Nanobody design against a DUF1579 domain-containing protein

The target is a DUF1579 domain-containing protein from Archaea, and the site on it sets a mixed chemical problem. Much of the surface is a greasy patch on β-strands, made of F21, M23, L53, I56, Y59 and M82. Around it lie flexible glycines (G25, G26, G55), an acid (E24) and two bases (R107, R109). A binder has to bury oily side chains in the middle while giving the charged and polar groups at the rim suitable partners. The protein facing this site is a nanobody of 120 residues.

Everything here is computed, not measured: structures come from a prediction model, and each change in binding reflects how that model rates the variant's interface. Whether any of these designs binds in reality is unknown.

Target sequence: MVNAESTINRLTGEWSVSMKFSMEGGVAKGRGTAVGRSIALGRGVQFVLKGNLEGIGTYEDNSLVAYDAEEDTICLFTVTSMGVVHTRTGRYEGGDTLVMRWSGRLRGRPAEEEITVSLFSEDAFAIRQVVRVDGTITTIGEYQYQRSGHGVLEEPVPTFA

Starting nanobody sequence: QVQLQESGGGSVQAGGSLRLSCVASGSFLGFYSVDWYRQAPGKQRELVAGILTNGDTNYGDFVKGRFTISRDNAKNTVYLQMDSLKPEDTAVYYCAAELEFEGVLSNKYWGHGTQVTVSS

The two are predicted to dock like this:
Amino acid sequence: MVNAESTINRLTGEWSVSMKFSMEGGVAKGRGTAVGRSIALGRGVQFVLKGNLEGIGTYEDNSLVAYDAEEDTICLFTVTSMGVVHTRTGRYEGGDTLVMRWSGRLRGRPAEEEITVSLFSEDAFAIRQVVRVDGTITTIGEYQYQRSGHGVLEEPVPTFA
Amino acid sequence: QVQLQESGGGSVQAGGSLRLSCVASGSFLGFYSVDWYRQAPGKQRELVAGILTNGDTNYGDFVKGRFTISRDNAKNTVYLQMDSLKPEDTAVYYCAAELEFEGVLSNKYWGHGTQVTVSS
């Protein structure tokens, strides 16, 4: 049976990524690599993206994603090189799609973010990010991930004392 | 990372004009909102003018129609046209840039400044 935790664990392994951000100032494109590592004995995934965006520069995204079974909630905590420190949450509605949201403020104005992860296969997934400020879409981020290398992590699962 | 360099400062008589330039390298300035600030000796740094990525502009109250901010993305440059200059406009002028990305603002990136001196 496919469940939230098994779906999240499909992010493990090594990935190449192409990125496209549609913003008010134009379109920025980029490429990168990512590594998903299983953590807490399979209870979550640490996902680290490193890349470069044309016209912007080096970009890093460090995320921790897990499923809170008591609340039936997917939690995604993210820190980026651009200063994002967001917790995004959503429910697993079944299938190969994860939707997570954050709300807060940008420059004192209400802001919202929706992250959609679409898992096409064991070797490919996409992320669509939509950012609204004061009800208006200001950013659409599109990530296309393809599994790379040998696709299998050989490193031990991290432990905490 | 965006690096900003101001130019176009100098000395001018009251009533004169100067055009400041803020040239970016390492990034495309069209993805950034850009502000001009100034700081006179012993004073706090204050906003002079700003231009958003969509082209919208704003000005500090003291500008009173005398200055115009503009953007030329082909030259990766933001300009401040300063007309009807007054001695009280004497200051170091700085450009600064911020990127709105993934729902947050980047840190503000600053240029090194250019001196403007207006003599009476």
């Amino acid at each position: 049976m496919v469940n939230a935790e098994s779906t999240i664990n499909r992010l493990t392994g090594e990935w190449s990524v192409s990125m496209k951000f549609s913003m008010e100032g134009g379109v920025a494109k980029g490429r990168g690599t990512a590594v998903g590592r299983s953590i807490a004995l399979g209870r979550g995934v640490q996902f680290v993206l490193k890349g470069n965006l044309e016209g912007i520069g080096t970009y890093e995204d460090n995320s921790l994603v897990a499923y809170d079974a008591e609340e039936d909630t997917i939690c995604l905590f993210t820190v980026t090189s651009m200063g994002v420190v967001h917790t995004r949450t959503g429910r697993y509605e079944g299938g190969d799609t994860l939707v997570m949201r954050w709300s807060g403020r940008l420059r004192g104005r209400p802001a919202e973010e929706e992250i959609t992860v679409s898992l096409f296969s064991e070797d490919a997934f996409a992320i669509r990010q939509v950012v609204r400020v004061d009800g208006t879409i200001t950013t659409i981020g599109e990530y296309q991930y393809q599994r790379s290398g040998h696709g299998v992590l050989e490193e031990p699962v991290p432990t905490f004392a | 990372q965006v690096q900003l360099q101001e130019s176009g400062g100098g000395s001018v008589q009251a009533g004169g004009s100067l055009r400041l330039s803020c040239v970016a390298s390492g990034s495309f300035l069209g993805f950034y909102s850009v502000d001009w600030y100034r700081q006179a000796p012993g004073k706090q740094r204050e906003l002079v003018a700003g231009i958003l990525t969509n082209g919208d502009t704003n000005y500090g109250d003291f500008v009173k129609g005398r200055f115009t901010i503009s953007r030329d993305n082909a030259k990766n440059t933001v300009y401040l046209q300063m007309d009807s200059l007054k001695p009280e406009d004497t200051a170091v002028y700085y450009c600064a840039a911020e990127l709105e990305f993934e729902g947050v603002l980047s840190n503000k990136y600053w240029g090194h400044g250019t001196q403007v001196t207006v003599s009476s």

In the starting design, F31 in CDR1 covers target M23, V27, A28, I56 and the nearby glycines, while F101 in CDR3 fills the greasy patch. Around them, the binder's E98 forms a salt bridge with target R107, and E102 hydrogen-bonds to target Y59 and Y143.

The first mutant is F31->L/E102->G/L105->P. F31 and E102 have the roles just described, and L105 lies against target L106 and R107. The mutant is predicted to bind much more weakly, and the starting design remains the best design so far. The model no longer places the binder reliably, so there are no new contacts to compare. Glycine has no side chain to replace E102's hydrogen bonds, which may contribute, but the three substitutions cannot be separated.

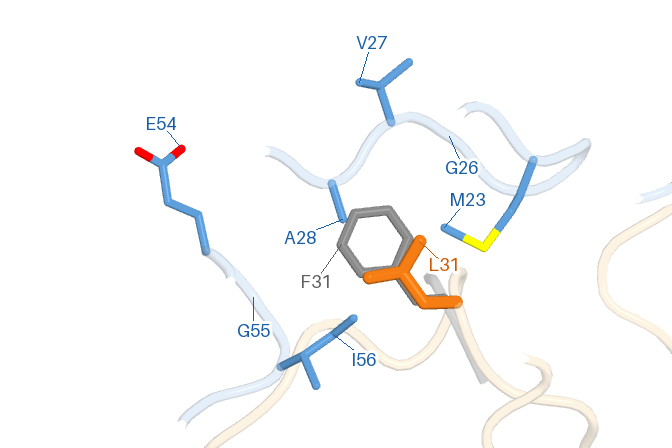
F31->L, with the old side chain in gray, the new one in orange and target residues including M23, V27, A28 and I56 in blue. Throughout, dashed lines are the polar contacts of just the one model drawn; a bond that most other predictions lack is treated as absent in the text.

The next mutant carries one substitution, G30->R, in CDR1. G30 only grazes target G25. The change is predicted to strengthen binding, and R30 is carried forward. Its side chain hydrogen-bonds to the backbone of target V27, although E102 loses its contacts with target Y59 and Y143. The likely reason is reach: arginine is long and polar where glycine offers nothing.

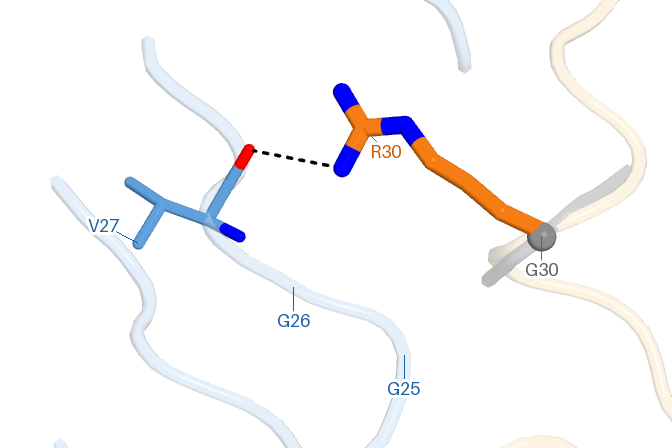
G30->R beside target G25, G26 and V27.

F31->M/L105->M returns to two positions already seen. F31 still covers its pocket of M23, V27, A28, I56 and glycines, while L105 now touches only target R107. This mutant is expected to be a much weaker binder and is set aside. Again there is no dependable placement to inspect. Methionine is oily but lacks phenylalanine's flat ring, which may matter at position 31, though L105->M came with it.

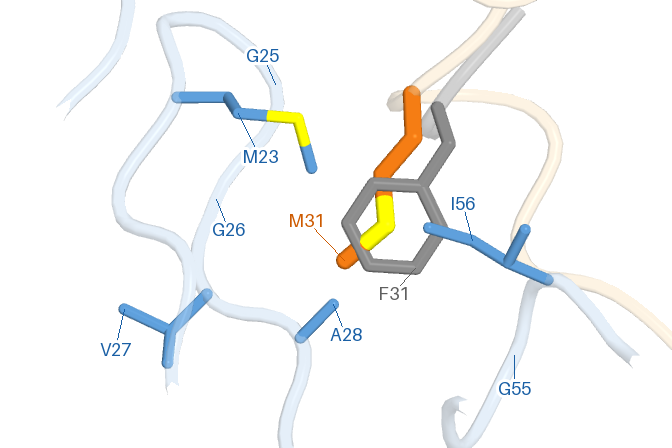
F31->M among target residues M23, G25, G26, V27, A28, G55 and I56.

In N54->D/E100->T/L105->F, N54 sits lightly against target E24, E100 forms a salt bridge with target R107 while lying near E24, and L105 rests on R107. The mutant is predicted to bind more weakly, so the best design so far is unchanged. D54 now sits against E24, T100 has only a slight contact with target M23, and F105 stays on R107. Charge offers a plausible reason: one substitution sets an acid beside an acid, and another removes a salt bridge.

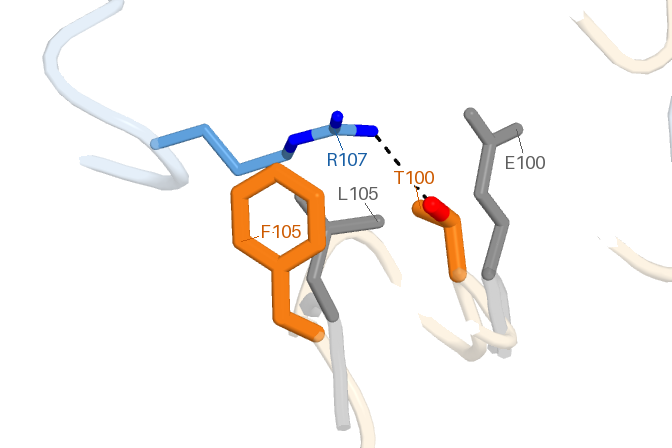
E100->T and L105->F near target R107.

T53->E/F101->R changes one residue at the rim and one at the center. T53 lightly meets target E24 and G25; F101 is buried against F21, M23, L53, I56, Y59 and M82. The pair is predicted to weaken binding greatly, and neither substitution is kept. The binder's placement becomes unreliable. A charged arginine is probably a poor replacement for an aromatic ring in such a greasy pocket, while E53 would add an acid near E24.

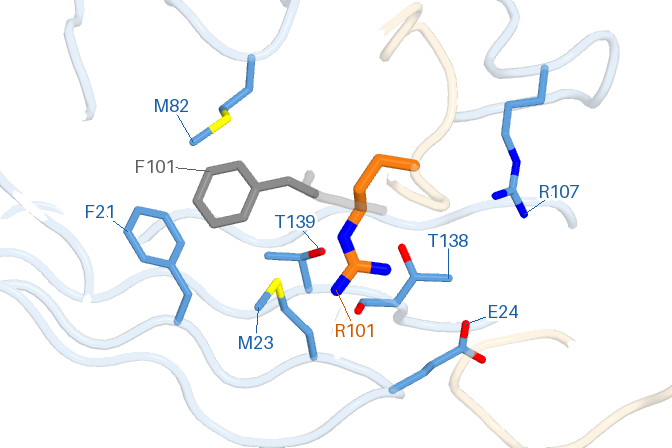
F101->R, laid onto the earlier design's pose, with target residues including F21, M23, M82 and R107.

F31->L/V104->T tests leucine at position 31 with a different partner. V104 lies against target G83. This mutant, too, is predicted to bind more weakly, and it is not carried forward. L31 keeps M23, G25, G26 and I56 but loses V27, A28 and G55; T104 covers G83 and V84. The salt bridge to target R107 passes from E100 to E98. Leucine's smaller, non-aromatic side chain probably fills the pocket less well, though V104->T may share the blame.

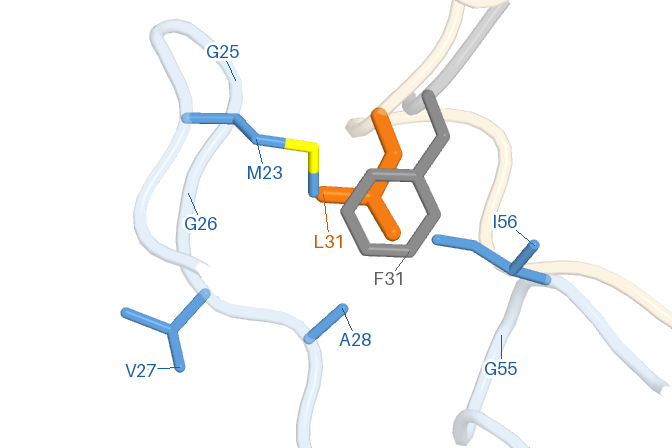
F31->L among target residues M23, G25, G26, V27, A28, G55 and I56.

E100->D/L105->M shortens an acid and swaps one oily residue for another. E100 holds the salt bridge with target R107, and L105 rests on that same arginine. The mutant is expected to be a stronger binder, and both substitutions are carried forward. D100 stays near E24 without the salt bridge, which E98 now makes, while the backbones of L99 and G103 hydrogen-bond to R107. M105 makes only light contact. The fuller set of partners around R107 may explain the gain, but the two substitutions are not separated.

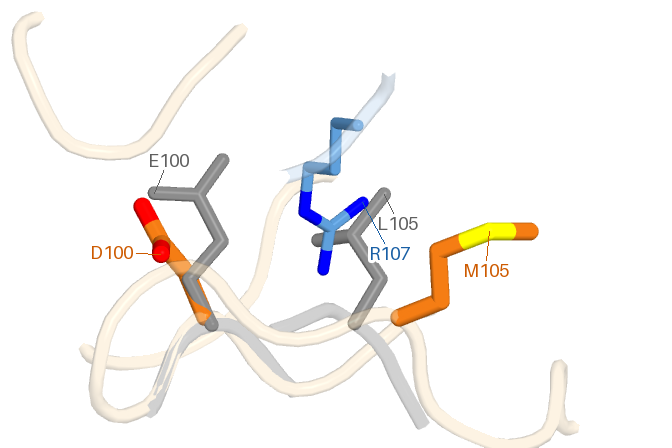
E100->D and L105->M near target R107.

E102->Q/N107->R follows. E102 hydrogen-bonds to target Q129 but lies near the acid E113, and N107 has no steady contact with the target. The prediction is weaker binding, and the best design so far stands. Q102 keeps the bond to Q129, and R107 in the binder finds no steady partner. Meanwhile, E98 loses its salt bridge with target R107, and the backbones of L99 and V104 lose their hydrogen bonds to it. Those losses fit the weaker prediction, but the contacts do not show why they follow.

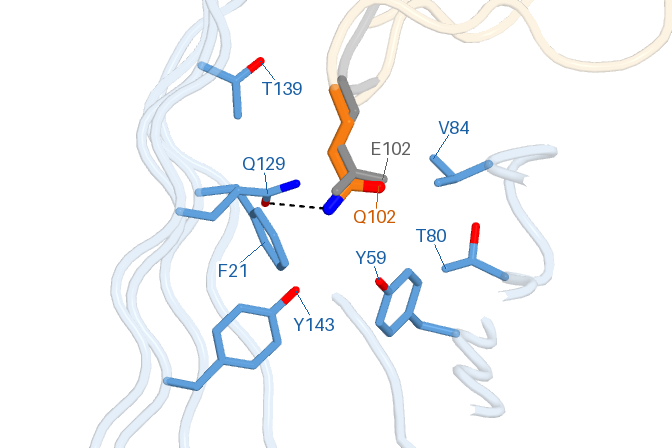
E102->Q near target residues including F21, Y59, V84, Q129 and Y143.

F28->L/V104->I trims one oily residue and enlarges another. F28 covers target E54 and G55 and pairs with G55 backbone to backbone; V104 covers G83 and V84, and its backbone hydrogen-bonds to R107. The mutant is predicted to bind more weakly and is dropped. L28 keeps the G55 pairing but loses E54. I104 adds L106, while the backbone of G103 lets go of R107. Leucine may simply cover less surface than phenylalanine, though the effect cannot be assigned to F28->L alone.

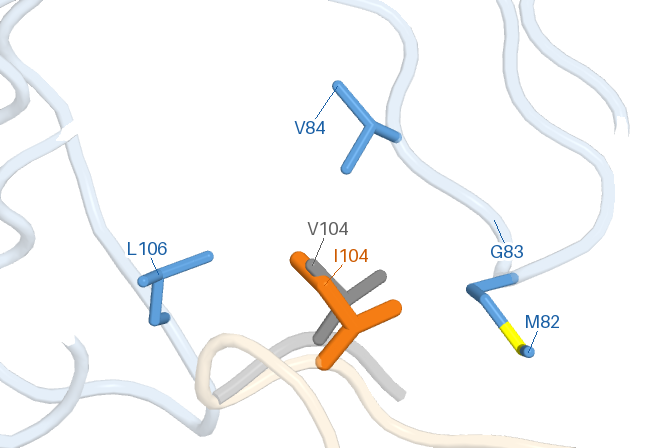
V104->I beside target M82, G83, V84 and L106.

In F31->L/Y32->K/E102->D, F31 fills its usual pocket, Y32 brushes target I56, and E102 bonds to Q129. The mutant is expected to be a much weaker binder, so all three original residues stay. No trustworthy placement remains. K32 would bring a charge close to greasy I56, which may hurt, but nothing here isolates it from the other two.

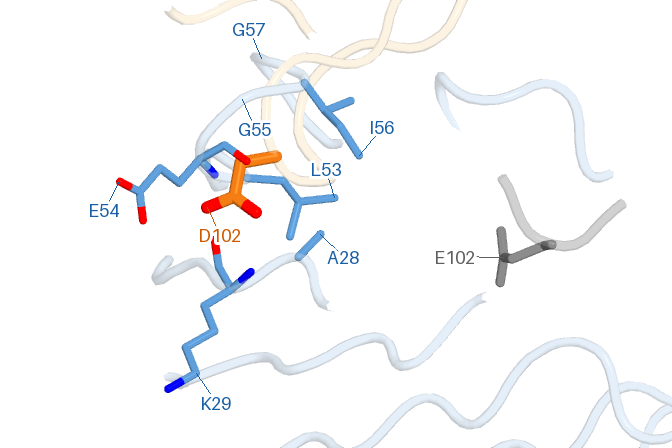
E102->D, laid onto the earlier design's pose, with target residues including A28, L53, E54 and I56.

T53->H/E98->W comes next. T53 lightly meets target E24 and G25, and E98 forms the salt bridge with R107. Binding is predicted to weaken greatly, and neither substitution is carried forward. H53 settles against E24, but W98 only grazes R107, and the backbone hydrogen bonds from L99 and G103 to R107 disappear. Neutral tryptophan cannot replace the salt bridge, a likely part of the loss.

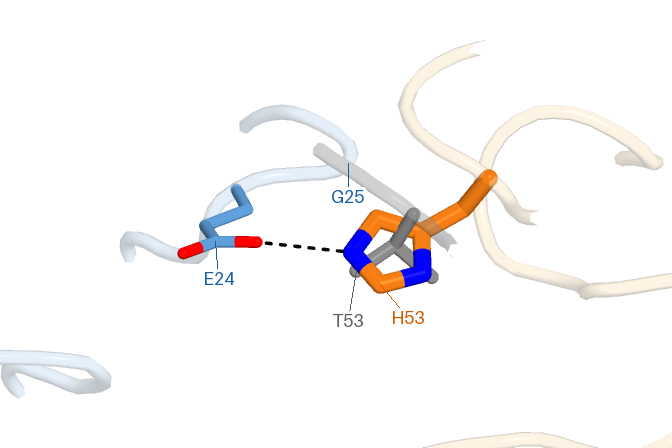
T53->H beside target E24 and G25.

F101->K/S106->G puts a different base in the central pocket. F101 is still buried among F21, M23, L53, I56, Y59 and M82, while S106 lightly touches M82 and R107. The mutant is predicted to bind much more weakly, and F101 and S106 stay. The whole binder shifts. K101 keeps only a backbone hydrogen bond to R107, G106 pairs with M82 through backbone, and F31 loses M23 and G26. Lysine's charge probably suits this oily pocket badly, though S106->G may add to the shift.

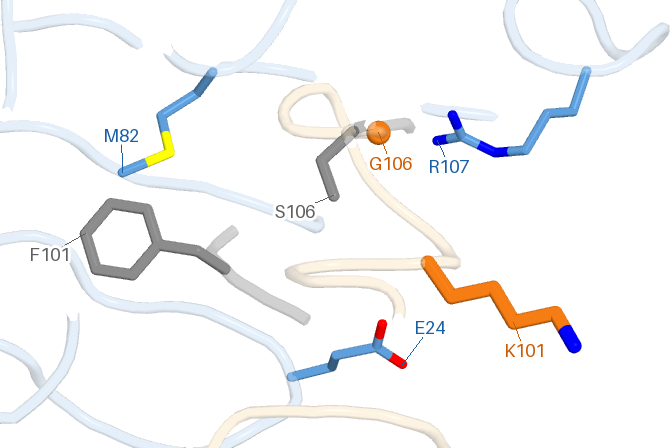
F101->K and S106->G near target E24, M82 and R107, with the old binder laid onto the new pose.

T53->I/L99->F adds oily bulk at two places. T53 has its light contact with target E24 and G25; L99 covers I56 and M82, and its backbone hydrogen-bonds to R107. The result is a much weaker predicted binder, which is discarded. I53 sits against E24, and F99 keeps I56 and M82 but loses the backbone bond. D100 takes over the salt bridge from E98. With several contacts gained as well as lost, the interface does not explain so large a drop.

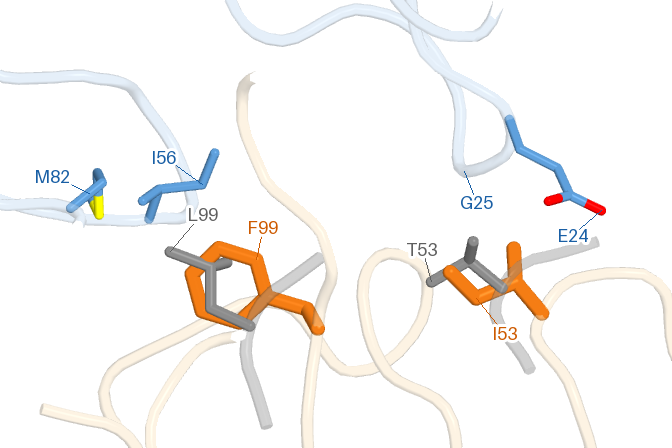
T53->I and L99->F near target E24, G25, I56 and M82.

S27->L/G103->Y/N107->R joins three substitutions. The side chain of S27 hydrogen-bonds to the backbone of target I56, the backbone of G103 bonds to R107, and N107 has no steady contact. This mutant is predicted to bind more tightly, and all three are carried forward. L27 only skims G55. Y103 covers L106, R107, V133 and T138 and hydrogen-bonds to R107 and R109; the binder's R107 bonds to S81 and the backbone of T58. Tyrosine's mix of aromatic surface and polar hydroxyl plausibly suits this rim, but the gain belongs to the trio.

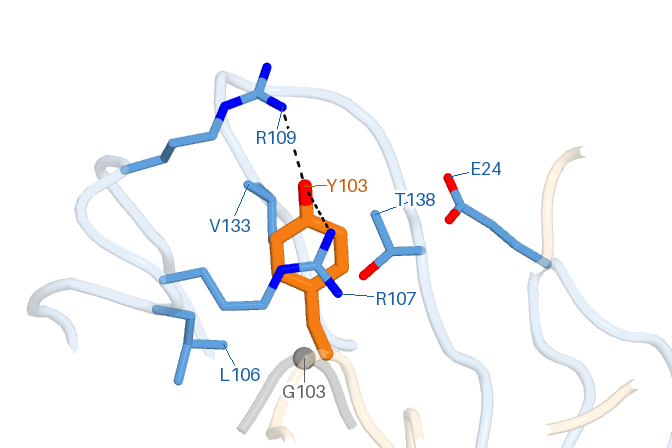
G103->Y among target residues E24, L106, R107, R109, V133 and T138.

L27->T/E102->S/M105->F starts from that improved design. L27 skims target G55, E102 hydrogen-bonds to Q129, and M105 rests on R107. The mutant is predicted to bind much more weakly, and the three residues are retained. The model gives no reliable placement. Serine is shorter than glutamate and uncharged, so it may fail to replace E102's contact, but the companions leave this uncertain.

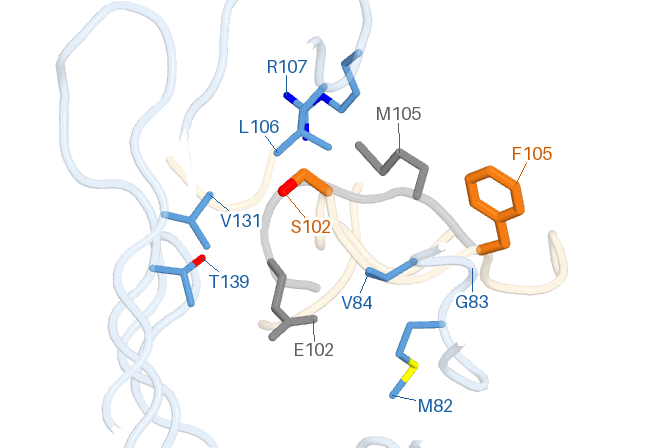
E102->S and M105->F, laid onto the earlier design's pose, with target residues including M82, V84, L106 and R107.

In L52->W/Y103->L, L52 has no steady target contact, while Y103 combines broad packing with hydrogen bonds to target R107 and R109. The pair is expected to be a much weaker binder and goes no further. W52 only brushes target R107, and L103 keeps V133 alone. F101 loses I56, and the binder's R107 loses S81 and M82. Leucine lacks tyrosine's ring and hydroxyl, a likely cause, although L52->W is also present.

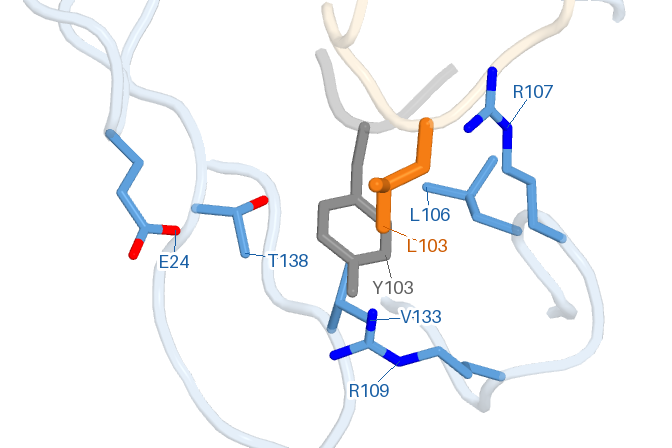
Y103->L among target residues E24, L106, R107, R109, V133 and T138.

E102->T/Y103->S alters two neighbors, E102 with its hydrogen bond to target Q129 and Y103 with its many contacts. Predicted binding weakens greatly, and both originals remain. The binder shifts: T102 grazes R107, S103 grazes V84 and L106, and F101 loses F21 and L53. Serine is probably too small to cover what tyrosine covers, though the loss of E102 may matter too.

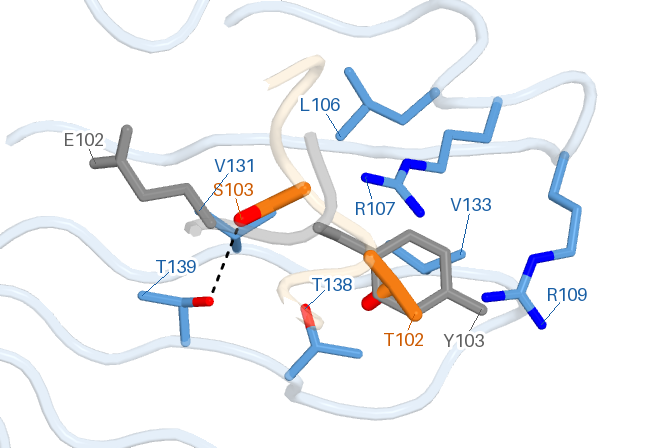
E102->T and Y103->S near target residues including L106, R107, R109, V133 and T138.

The overall best is therefore the design carrying S27->L, G30->R, E100->D, G103->Y, L105->M and N107->R, which is predicted to bind far more tightly than the start.

Final nanobody sequence: QVQLQESGGGSVQAGGSLRLSCVASGLFLRFYSVDWYRQAPGKQRELVAGILTNGDTNYGDFVKGRFTISRDNAKNTVYLQMDSLKPEDTAVYYCAAELDFEYVMSRKYWGHGTQVTVSS

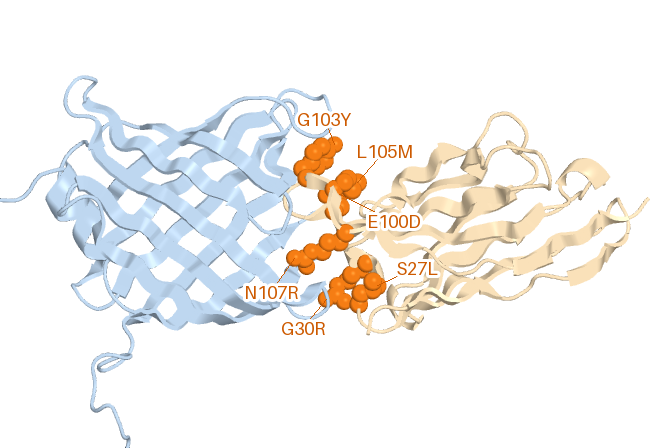
The whole final complex, with the target in pale blue, the binder in pale orange and the side chains that differ from the start as orange spheres.

Taken together, the predictions favor a binder with large aromatic residues at its center. F101 fills the pocket formed by target F21, M23, L53, I56, Y59 and M82; both mutants with a base there fare much worse. F31 covers M23, V27, A28 and I56, and every mutant with leucine or methionine there is weaker, always alongside other changes. F28 also looks worth keeping, on thinner evidence.

At the rim, the target wants polar reach. R30 is the clearest case, since G30->R was tried alone. Y103 appears to suit target R107 and R109, with leucine and serine both poor in combination. An acid at 98 or 100 can pair with target R107, and aspartate at 100 is compatible with the best prediction. E102 is best left alone: glycine, glutamine, aspartate, serine and threonine all appear only in weaker mutants. T53 also merits caution, as glutamate, histidine and isoleucine all coincide with large losses.

Position 105 is less clear, because methionine appears in both a stronger and a much weaker mutant. Arginine at 107 likewise depends on its surroundings, making steady contacts in one design and none in another. The main things to avoid are charges in the greasy center, small residues in place of the key aromatics, and extra acids near target E24.